# Substitutions in a nanobody against a plasmid stabilization system protein

The target was a plasmid stabilization system protein from Cyanophyceae.

Target sequence: MTVQFREKALMAYETMPSSQKNRVSKVIKQLDVDKSQSLKSDKLEDTDTWVVRVDPTVRLLFKKTDQGFLIIDIIDRKKEDYS

Starting nanobody, numbered sequentially along the chain: QVQLQESGGGLVQAGGSLRLSCAASGRFFELLVFGWYRQAPGKEREFVATISISGRTNYADSVKGRFTISRDNAKNTVYLQMNSLKPEDTAVYYCAATIPYERGGRLRSPSDYQYWGQGTQVTVSS

Structure prediction before any mutation:
């Protein structure tokens, strides 16, 4: 299993405070070892996109690929609406 | 930007050991995949080892069981422990790093890596 990133997700990660970066990094490491089932993830309706709750406000968005997982975005719901 | 600096190379007798270090500075350390490559005179750079974001490792067949790659995220450092060294291990060793972008390769080719150190010489005498 291999984790890959879209640029949008990397830019969101870069701007996070260190405590949020640490929590996001732990989730990414769990995806990299292919234990997405140990994460509480939900599939967004009518999409191939999955969401993991990193903490009460931070959401990590990913897709499953034939090589592993593609992280497409990381969102802090407290700062902005997800839409 | 990511900058990589290798250290720990030198002269060692066959059967001996060396530990190489790669100090990384810059952004994204916890999201980087790291690799070690080596280049002997007159040869192409060849894959030695790689370590994923979560610490999963892969090795070239020629070094399996003798070399160990590891990372210390608290120190922003990657290591290559080289045991049971042979004269054919003589080369310049390079640390490499990349963020695994969506369209990147399988991280065995040198072209899959965005950042490189300047190299450290390892010489194994017979």
């Amino acid at each position: 299993m291999t984790v890959q990133f879209r640029e949008k997700a990397l830019m969101a990660y870069e701007t996070m405070p260190s405590s949020q970066k640490n929590r996001v990094s732990k989730v990414i490491k769990q995806l990299d070892v292919d234990k997405s089932q140990s994460l509480k993830s939900d599939k967004l309706e009518d999409t191939d996109t999955w969401v993991v709750r990193v903490d009460p406000t931070v959401r990590l968005l990913f897709k499953k690929t034939d090589q592993g997982f593609l992280i497409i975005d990381i969102i802090d719901r407290k700062k902005e609406d997800y839409s | 930007q990511v900058q990589l600096q290798e250290s720990g190379g030198g002269l060692v007798q066959a059967g001996g050991s060396l530990r190489l270090s790669c100090a990384a500075s810059g952004r994204f350390f916890e999201l980087l995949v790291f690799g070690w490559y080596r280049q002997a005179p007159g040869k192409e750079r060849e894959f030695v080892a790689t370590i994923s974001i979560s610490g999963r490792t892969n090795y070239a067949d020629s070094v399996k069981g003798r070399f160990t790659i590891s990372r210390d995220n608290a120190k922003n450092t990657v290591y290559l422990q080289m045991n049971s060294l042979k004269p054919e291990d003589t080369a310049v060793y390079y640390c490499a790093a990349t963020i695994p972008y969506e369209r990147g390769g399988r991280l065995r080719s040198p072209s899959d890596y965005q950042y490189w150190g300047q190299g450290t010489q390892v010489t194994v005498s017979s």

All structures and outcomes here came from computational predictions rather than experiments.

## Ser54Tyr

Predicted affinity after Ser54Tyr stood below that of the starting design. In CDR2, Ser54 had rested against target Lys29 and Asp32, hydrogen-bonding to Asp32 through both backbone and side chain. The mutant could not be placed reliably on the target, so crowding by the larger ring was only an inference.

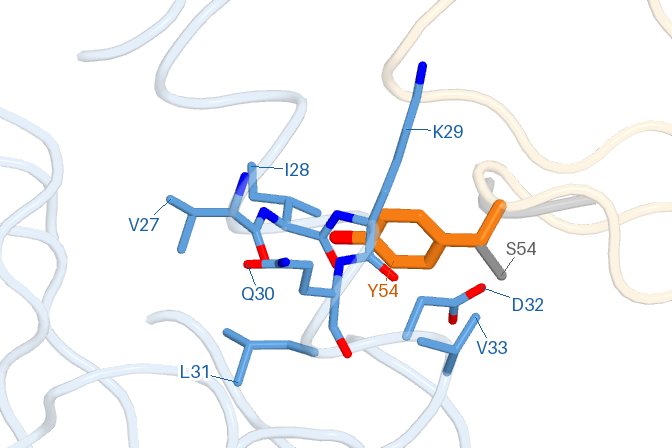
Ser54Tyr overlaid on the earlier pose near target Lys29 and Asp32, with the old side chain gray, the new one orange and target residues blue. These views use one predicted model apiece and draw its polar contacts as dashes; the text goes by what most predictions agree on, which may be fewer bonds.

## Ser54Asn

In a binding test, Ser54Asn was expected to come out behind the starting design. Again, no dependable binding geometry emerged. Asparagine is polar but larger than serine, which suggested that the spot beside target Asp32 needed small size as well as hydrogen bonding.

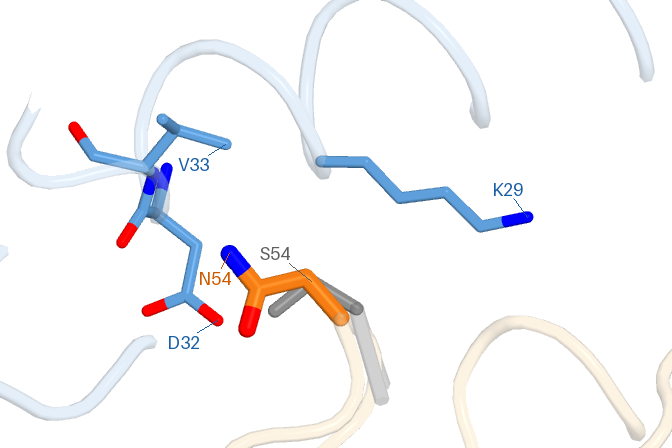
Ser54Asn beside target Lys29, Asp32 and Val33.

## Gly104Ser+Arg106Ser

The predicted binding outlook for Gly104Ser+Arg106Ser was positive, and this mutant became the best design so far. In CDR3, residue 104 only grazed target Gln4 before and after, while residue 106 made no lasting contact in either form. The contacts did not explain the gain, and neither substitution could be credited alone.

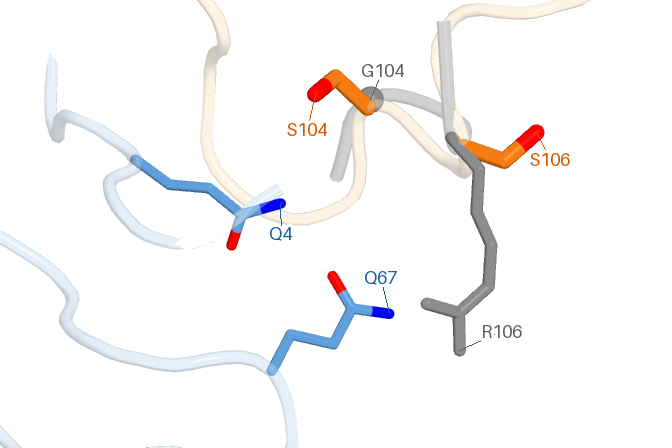
Gly104Ser+Arg106Ser with target Gln4 and Gln67.

## Leu31Phe+Arg103Asn

Leu31Phe+Arg103Asn yielded a tighter predicted binder, and both substitutions were carried forward. In CDR1, Leu31 had touched target Phe5, Tyr13 and Ile28. Phenylalanine kept those partners and added Leu10 and Ser25, while the binder's Glu30 switched its hydrogen bond from target Ser25 to Tyr13.

Residue 103 had no steady partner either way. Better filling of a largely hydrophobic patch was a plausible explanation, although the ring was not tested alone.

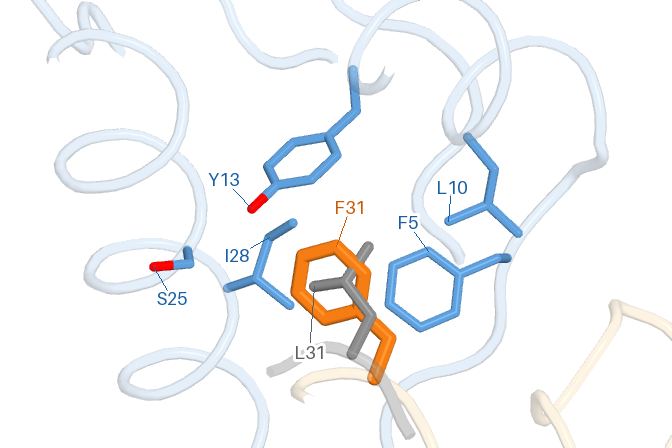
Leu31Phe among target Phe5, Leu10, Tyr13, Ser25 and Ile28.

## Leu107Gly

The Leu107Gly mutant was predicted to bind more strongly and became the best design so far. Leu107 in CDR3 had made no stable contact, and glycine merely brushed target Met1. Elsewhere, however, binder Val33 and Thr98 settled against Met1, and binder Ile53 reached target Val3. Removing the side chain may have made room for the target's N-terminus or let the loop bend around it.

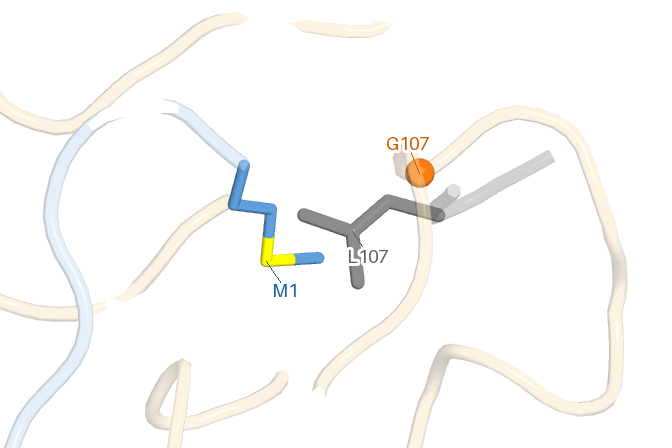
Leu107Gly next to target Met1.

## Pro100Ala

The predicted call on Pro100Ala was essentially no change in binding, and proline stayed. Pro100 in CDR3 had lain against target Met1 and Phe5, whereas alanine lay against Met1 and Gln4. Both made the same backbone hydrogen bond with Phe5, suggesting that the proline ring itself was dispensable.

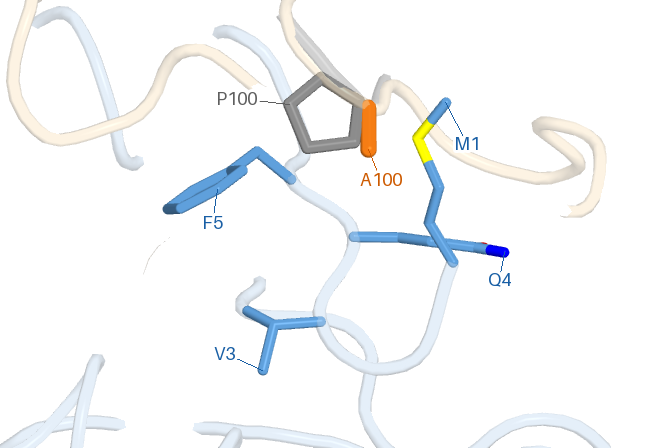
Pro100Ala with target Met1, Val3, Gln4 and Phe5.

## Arg56Tyr+Gly107Met

Computed affinity after Arg56Tyr+Gly107Met stood far below that of the best design so far. Arg56 in CDR2 had formed a salt bridge with target Asp32 and hydrogen bonds to its backbone and to target Thr2. Neutral tyrosine kept none of these. Binder Met107 found no partner, and binder Thr98 and Gly105 lost their hold on target Met1. Either the missing charge or the added CDR3 bulk could have been responsible.

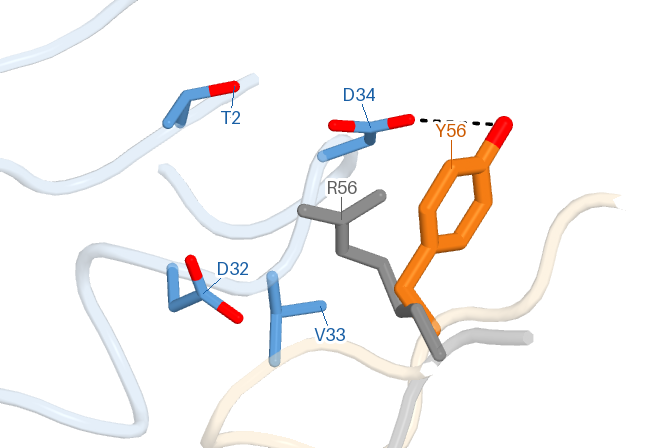
Arg56Tyr near target Thr2 and Asp32.

## Ile53Thr+Ser106Lys

Ile53Thr+Ser106Lys was expected to finish far behind the best design so far. Ile53 in CDR2 had leaned on target Val3 and Asp32, but the smaller, more polar threonine only skimmed Val3. Binder Ser52 also lost its hydrogen bond to Asp32. Binder Lys106 gained contact with target Gln67, apparently too little to offset a loosened CDR2.

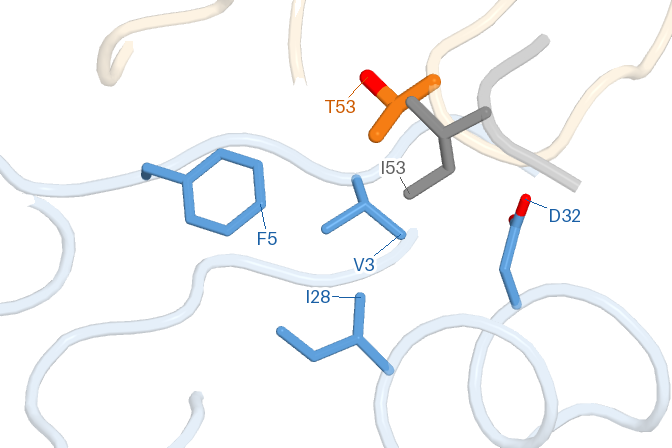
Ile53Thr with target Val3, Phe5, Ile28 and Asp32.

## Ser54Asn+Ser104Gln

For Ser54Asn+Ser104Gln, the modelled binding outlook was strongly negative. Asparagine kept a side-chain hydrogen bond to target Asp32 but lost serine's backbone bond to it and the contact with target Lys29. Binder Ser52 and Ile53 also let go of Asp32.

In CDR3, Ser104 had by now acquired hydrogen bonds to target Gln4, which glutamine hardly touched. Ser54Asn had already been unfavorable alone, so it probably contributed.

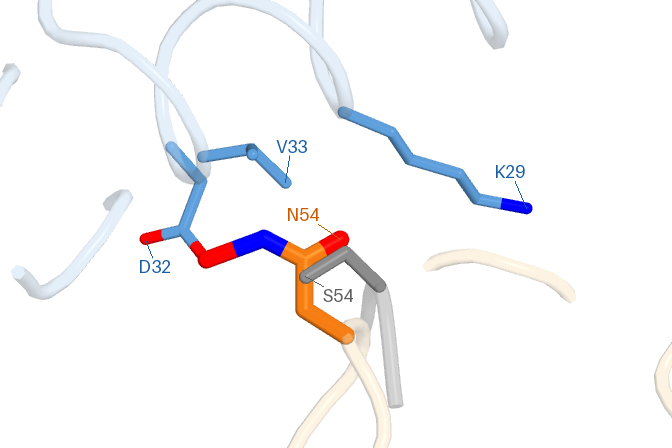
Ser54Asn alongside target Lys29, Asp32 and Val33.

## Ile53Val+Asn103Ser

Ile53Val+Asn103Ser gave a much looser binder in the prediction. Valine, one carbon shorter, traded isoleucine's packing against target Val3 and Asp32 for glancing contact with Lys29 and Asp32, and the salt bridge from binder Arg56 disappeared. In CDR3, Asn103 had been bonding to target Gln4 through its backbone. That link went, as did a bond from binder Ser104 to Gln4. These conservative substitutions seemed to have unsettled both loops.

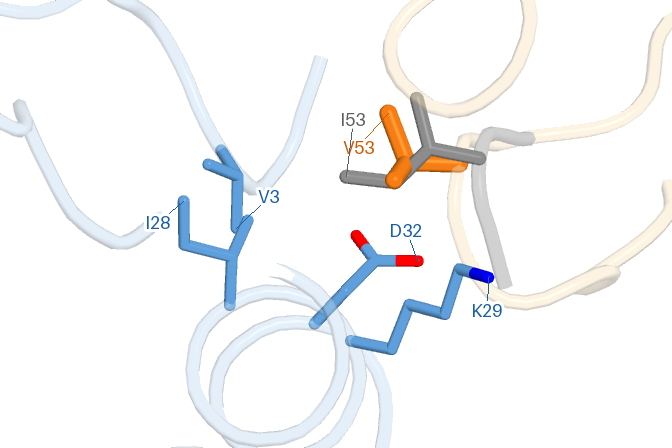
Ile53Val with target Val3, Ile28, Lys29 and Asp32.

## Pro100Asn

The Pro100Asn mutant was predicted to bind less strongly than the best design so far. The backbone bond with target Phe5 survived, but packing moved from target Met1 and Phe5 to Gln4. Binder Val33 and Thr98 lost Met1 too. Since the tolerated alanine had preserved the Met1 contacts, a polar amide probably suited this nonpolar cluster poorly.

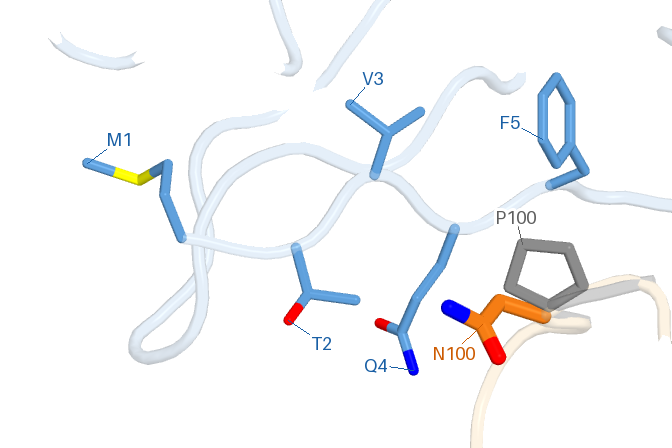
Pro100Asn beside target Met1 through Phe5.

## Arg27Tyr+Ser104Gln

On Arg27Tyr+Ser104Gln, the predicted call was sharply reduced binding. Arg27 in CDR1 had formed a salt bridge with target Glu14, and tyrosine offered no lasting contact in its place. Binder Gln104 retained the backbone bond to target Gln4 but not serine's side-chain bond, and binder Asn103 lost its own link to Gln4. The two substitutions' effects could not be separated.

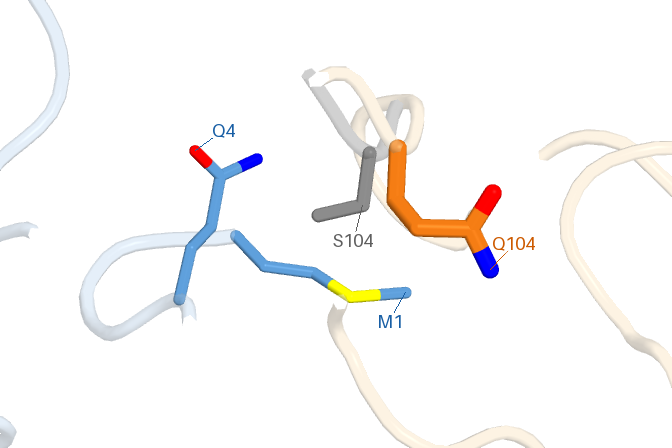
Ser104Gln near target Met1 and Gln4.

## Phe31Leu+Gly107Ile

Modelled affinity after Phe31Leu+Gly107Ile fell far below that of the best design so far. Returning to leucine gave up target Leu10 and Ser25, and CDR1 also lost its salt bridge to target Glu14 and hydrogen bond to Tyr13. Isoleucine made no steady contact, and binder Val33 parted from target Met1. This was consistent with a preference for phenylalanine at 31 and glycine at 107.

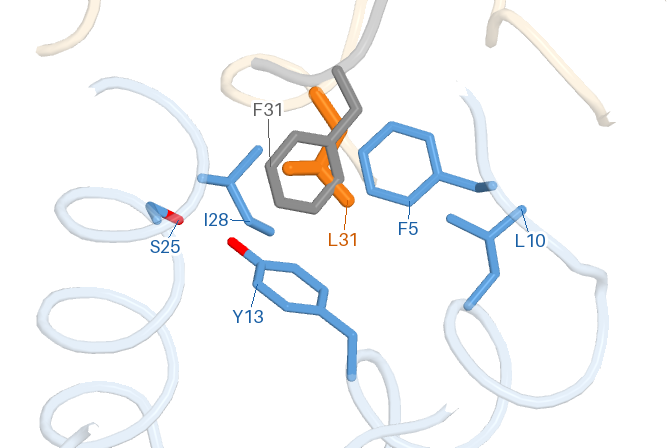
Phe31Leu among target Phe5, Leu10, Tyr13, Ser25 and Ile28.

## Glu30Gln+Gly107Ile

If tested, Glu30Gln+Gly107Ile was expected to trail the best design so far by a wide margin. Glutamine preserved glutamate's hydrogen bond to target Tyr13, but isoleucine lost glycine's light touch on target Met1. The nanobody shifted, separating its Phe31, Val33 and Ile53 from target Ser25, Met1 and Val3, respectively. Bulk at 107 was the likelier cause, though the lost charge at 30 may have mattered.

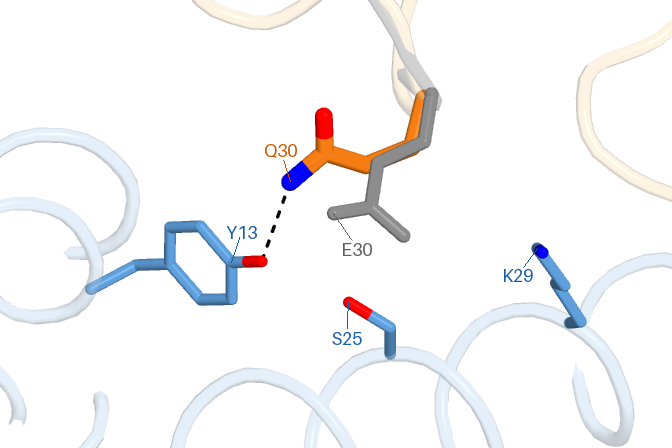
Glu30Gln with target Tyr13, Ser25 and Lys29.

## Tyr101Met

The computed binding outlook for Tyr101Met was neutral, and tyrosine was retained. Tyr101 in CDR3 had contacted target Leu10, while flexible methionine also reached Phe5, Arg6 and Glu7. Touching more residues brought no evident benefit, and the contacts did not show why.

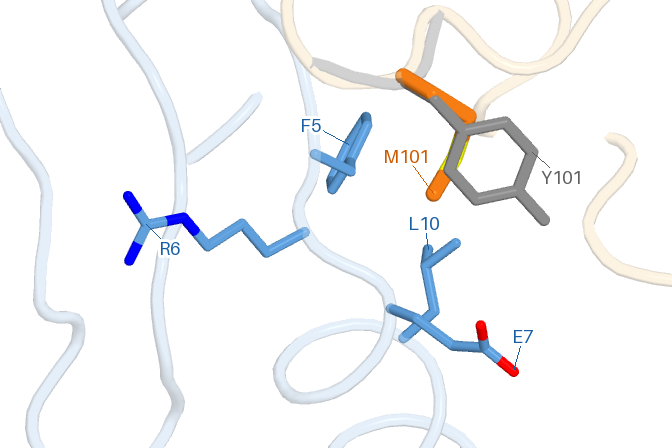
Tyr101Met against target Phe5, Arg6, Glu7 and Leu10.

## Phe31His+Gly105Phe

Phe31His+Gly105Phe produced a far looser predicted binder, with no trustworthy placement on the target. Binder Phe31 had occupied the patch around target Phe5, Tyr13 and Ile28, and binder Gly105 had paired with the backbone of target Met1. Histidine may have been too polar for the first site, or phenylalanine too large for the second.

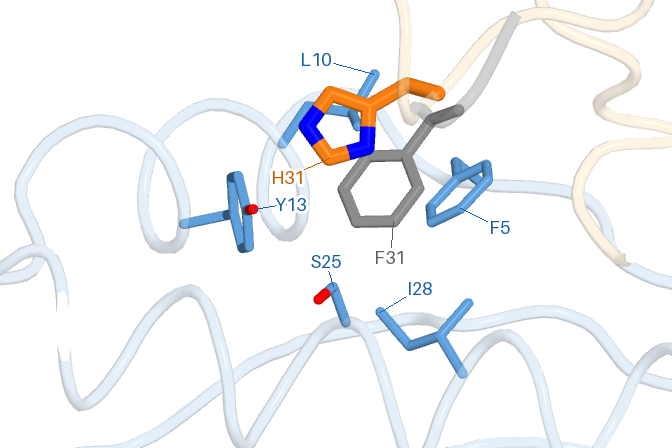
Phe31His overlaid on the earlier pose among target Phe5, Leu10, Tyr13, Ser25 and Ile28.

## Gly105Thr

The Gly105Thr mutant was predicted to bind less strongly than the best design so far. Threonine kept glycine's backbone hydrogen bond with target Met1. Binder Thr98 nevertheless lost contact with Met1, while binder Ile99 gained target Leu10. A branched side chain may have strained a CDR3 shape that glycine adopted easily.

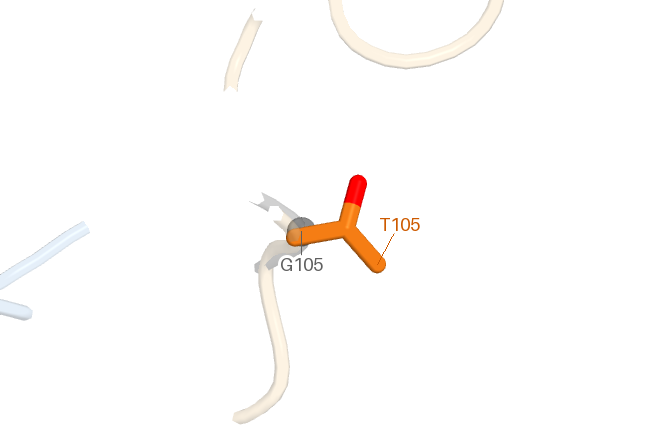
Gly105Thr, with no target residue near enough to be drawn.

## The overall best design

The best design carried Leu31Phe+Arg103Asn+Gly104Ser+Arg106Ser+Leu107Gly. It was predicted to bind far better than the starting nanobody, and its interface was modelled with confidence.

Final sequence: QVQLQESGGGLVQAGGSLRLSCAASGRFFEFLVFGWYRQAPGKEREFVATISISGRTNYADSVKGRFTISRDNAKNTVYLQMNSLKPEDTAVYYCAATIPYENSGSGRSPSDYQYWGQGTQVTVSS

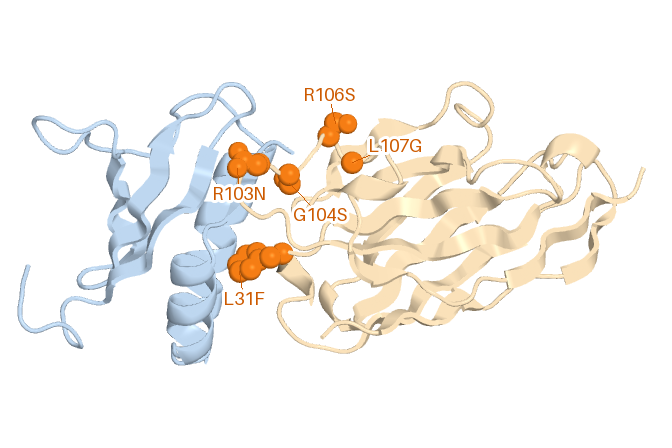
The final complex, with the target pale blue, the binder pale orange and side chains that differ from the start as orange spheres.

## What the predictions favored

In CDR1, the predictions favored a large hydrophobic side chain at binder position 31, where phenylalanine covered target Phe5, Leu10, Tyr13 and Ile28. Nearby, binder Arg27 paired with target Glu14, and binder Phe28, never varied, added packing.

CDR2 centered on target Asp32. The favored binder offered it small hydroxyl groups at 52 and 54 and a positive arginine at 56, with isoleucine at 53 reaching target Val3. Larger residues at 54 fared worse on their own, while the evidence against shortening 53 or removing the arginines at 27 and 56 came only from double mutants.

CDR3 held the target's N-terminal segment mostly through backbone hydrogen bonds from positions 100 and 102 to 105, helped by binder Glu102 pairing with target Arg6. The predictions favored proline or alanine at 100, serine at 104 and glycine at 105 and 107, and accepted tyrosine or methionine at 101. They argued against asparagine at 100 and against bulk at 105 or 107, each of which coincided with lost packing around target Met1.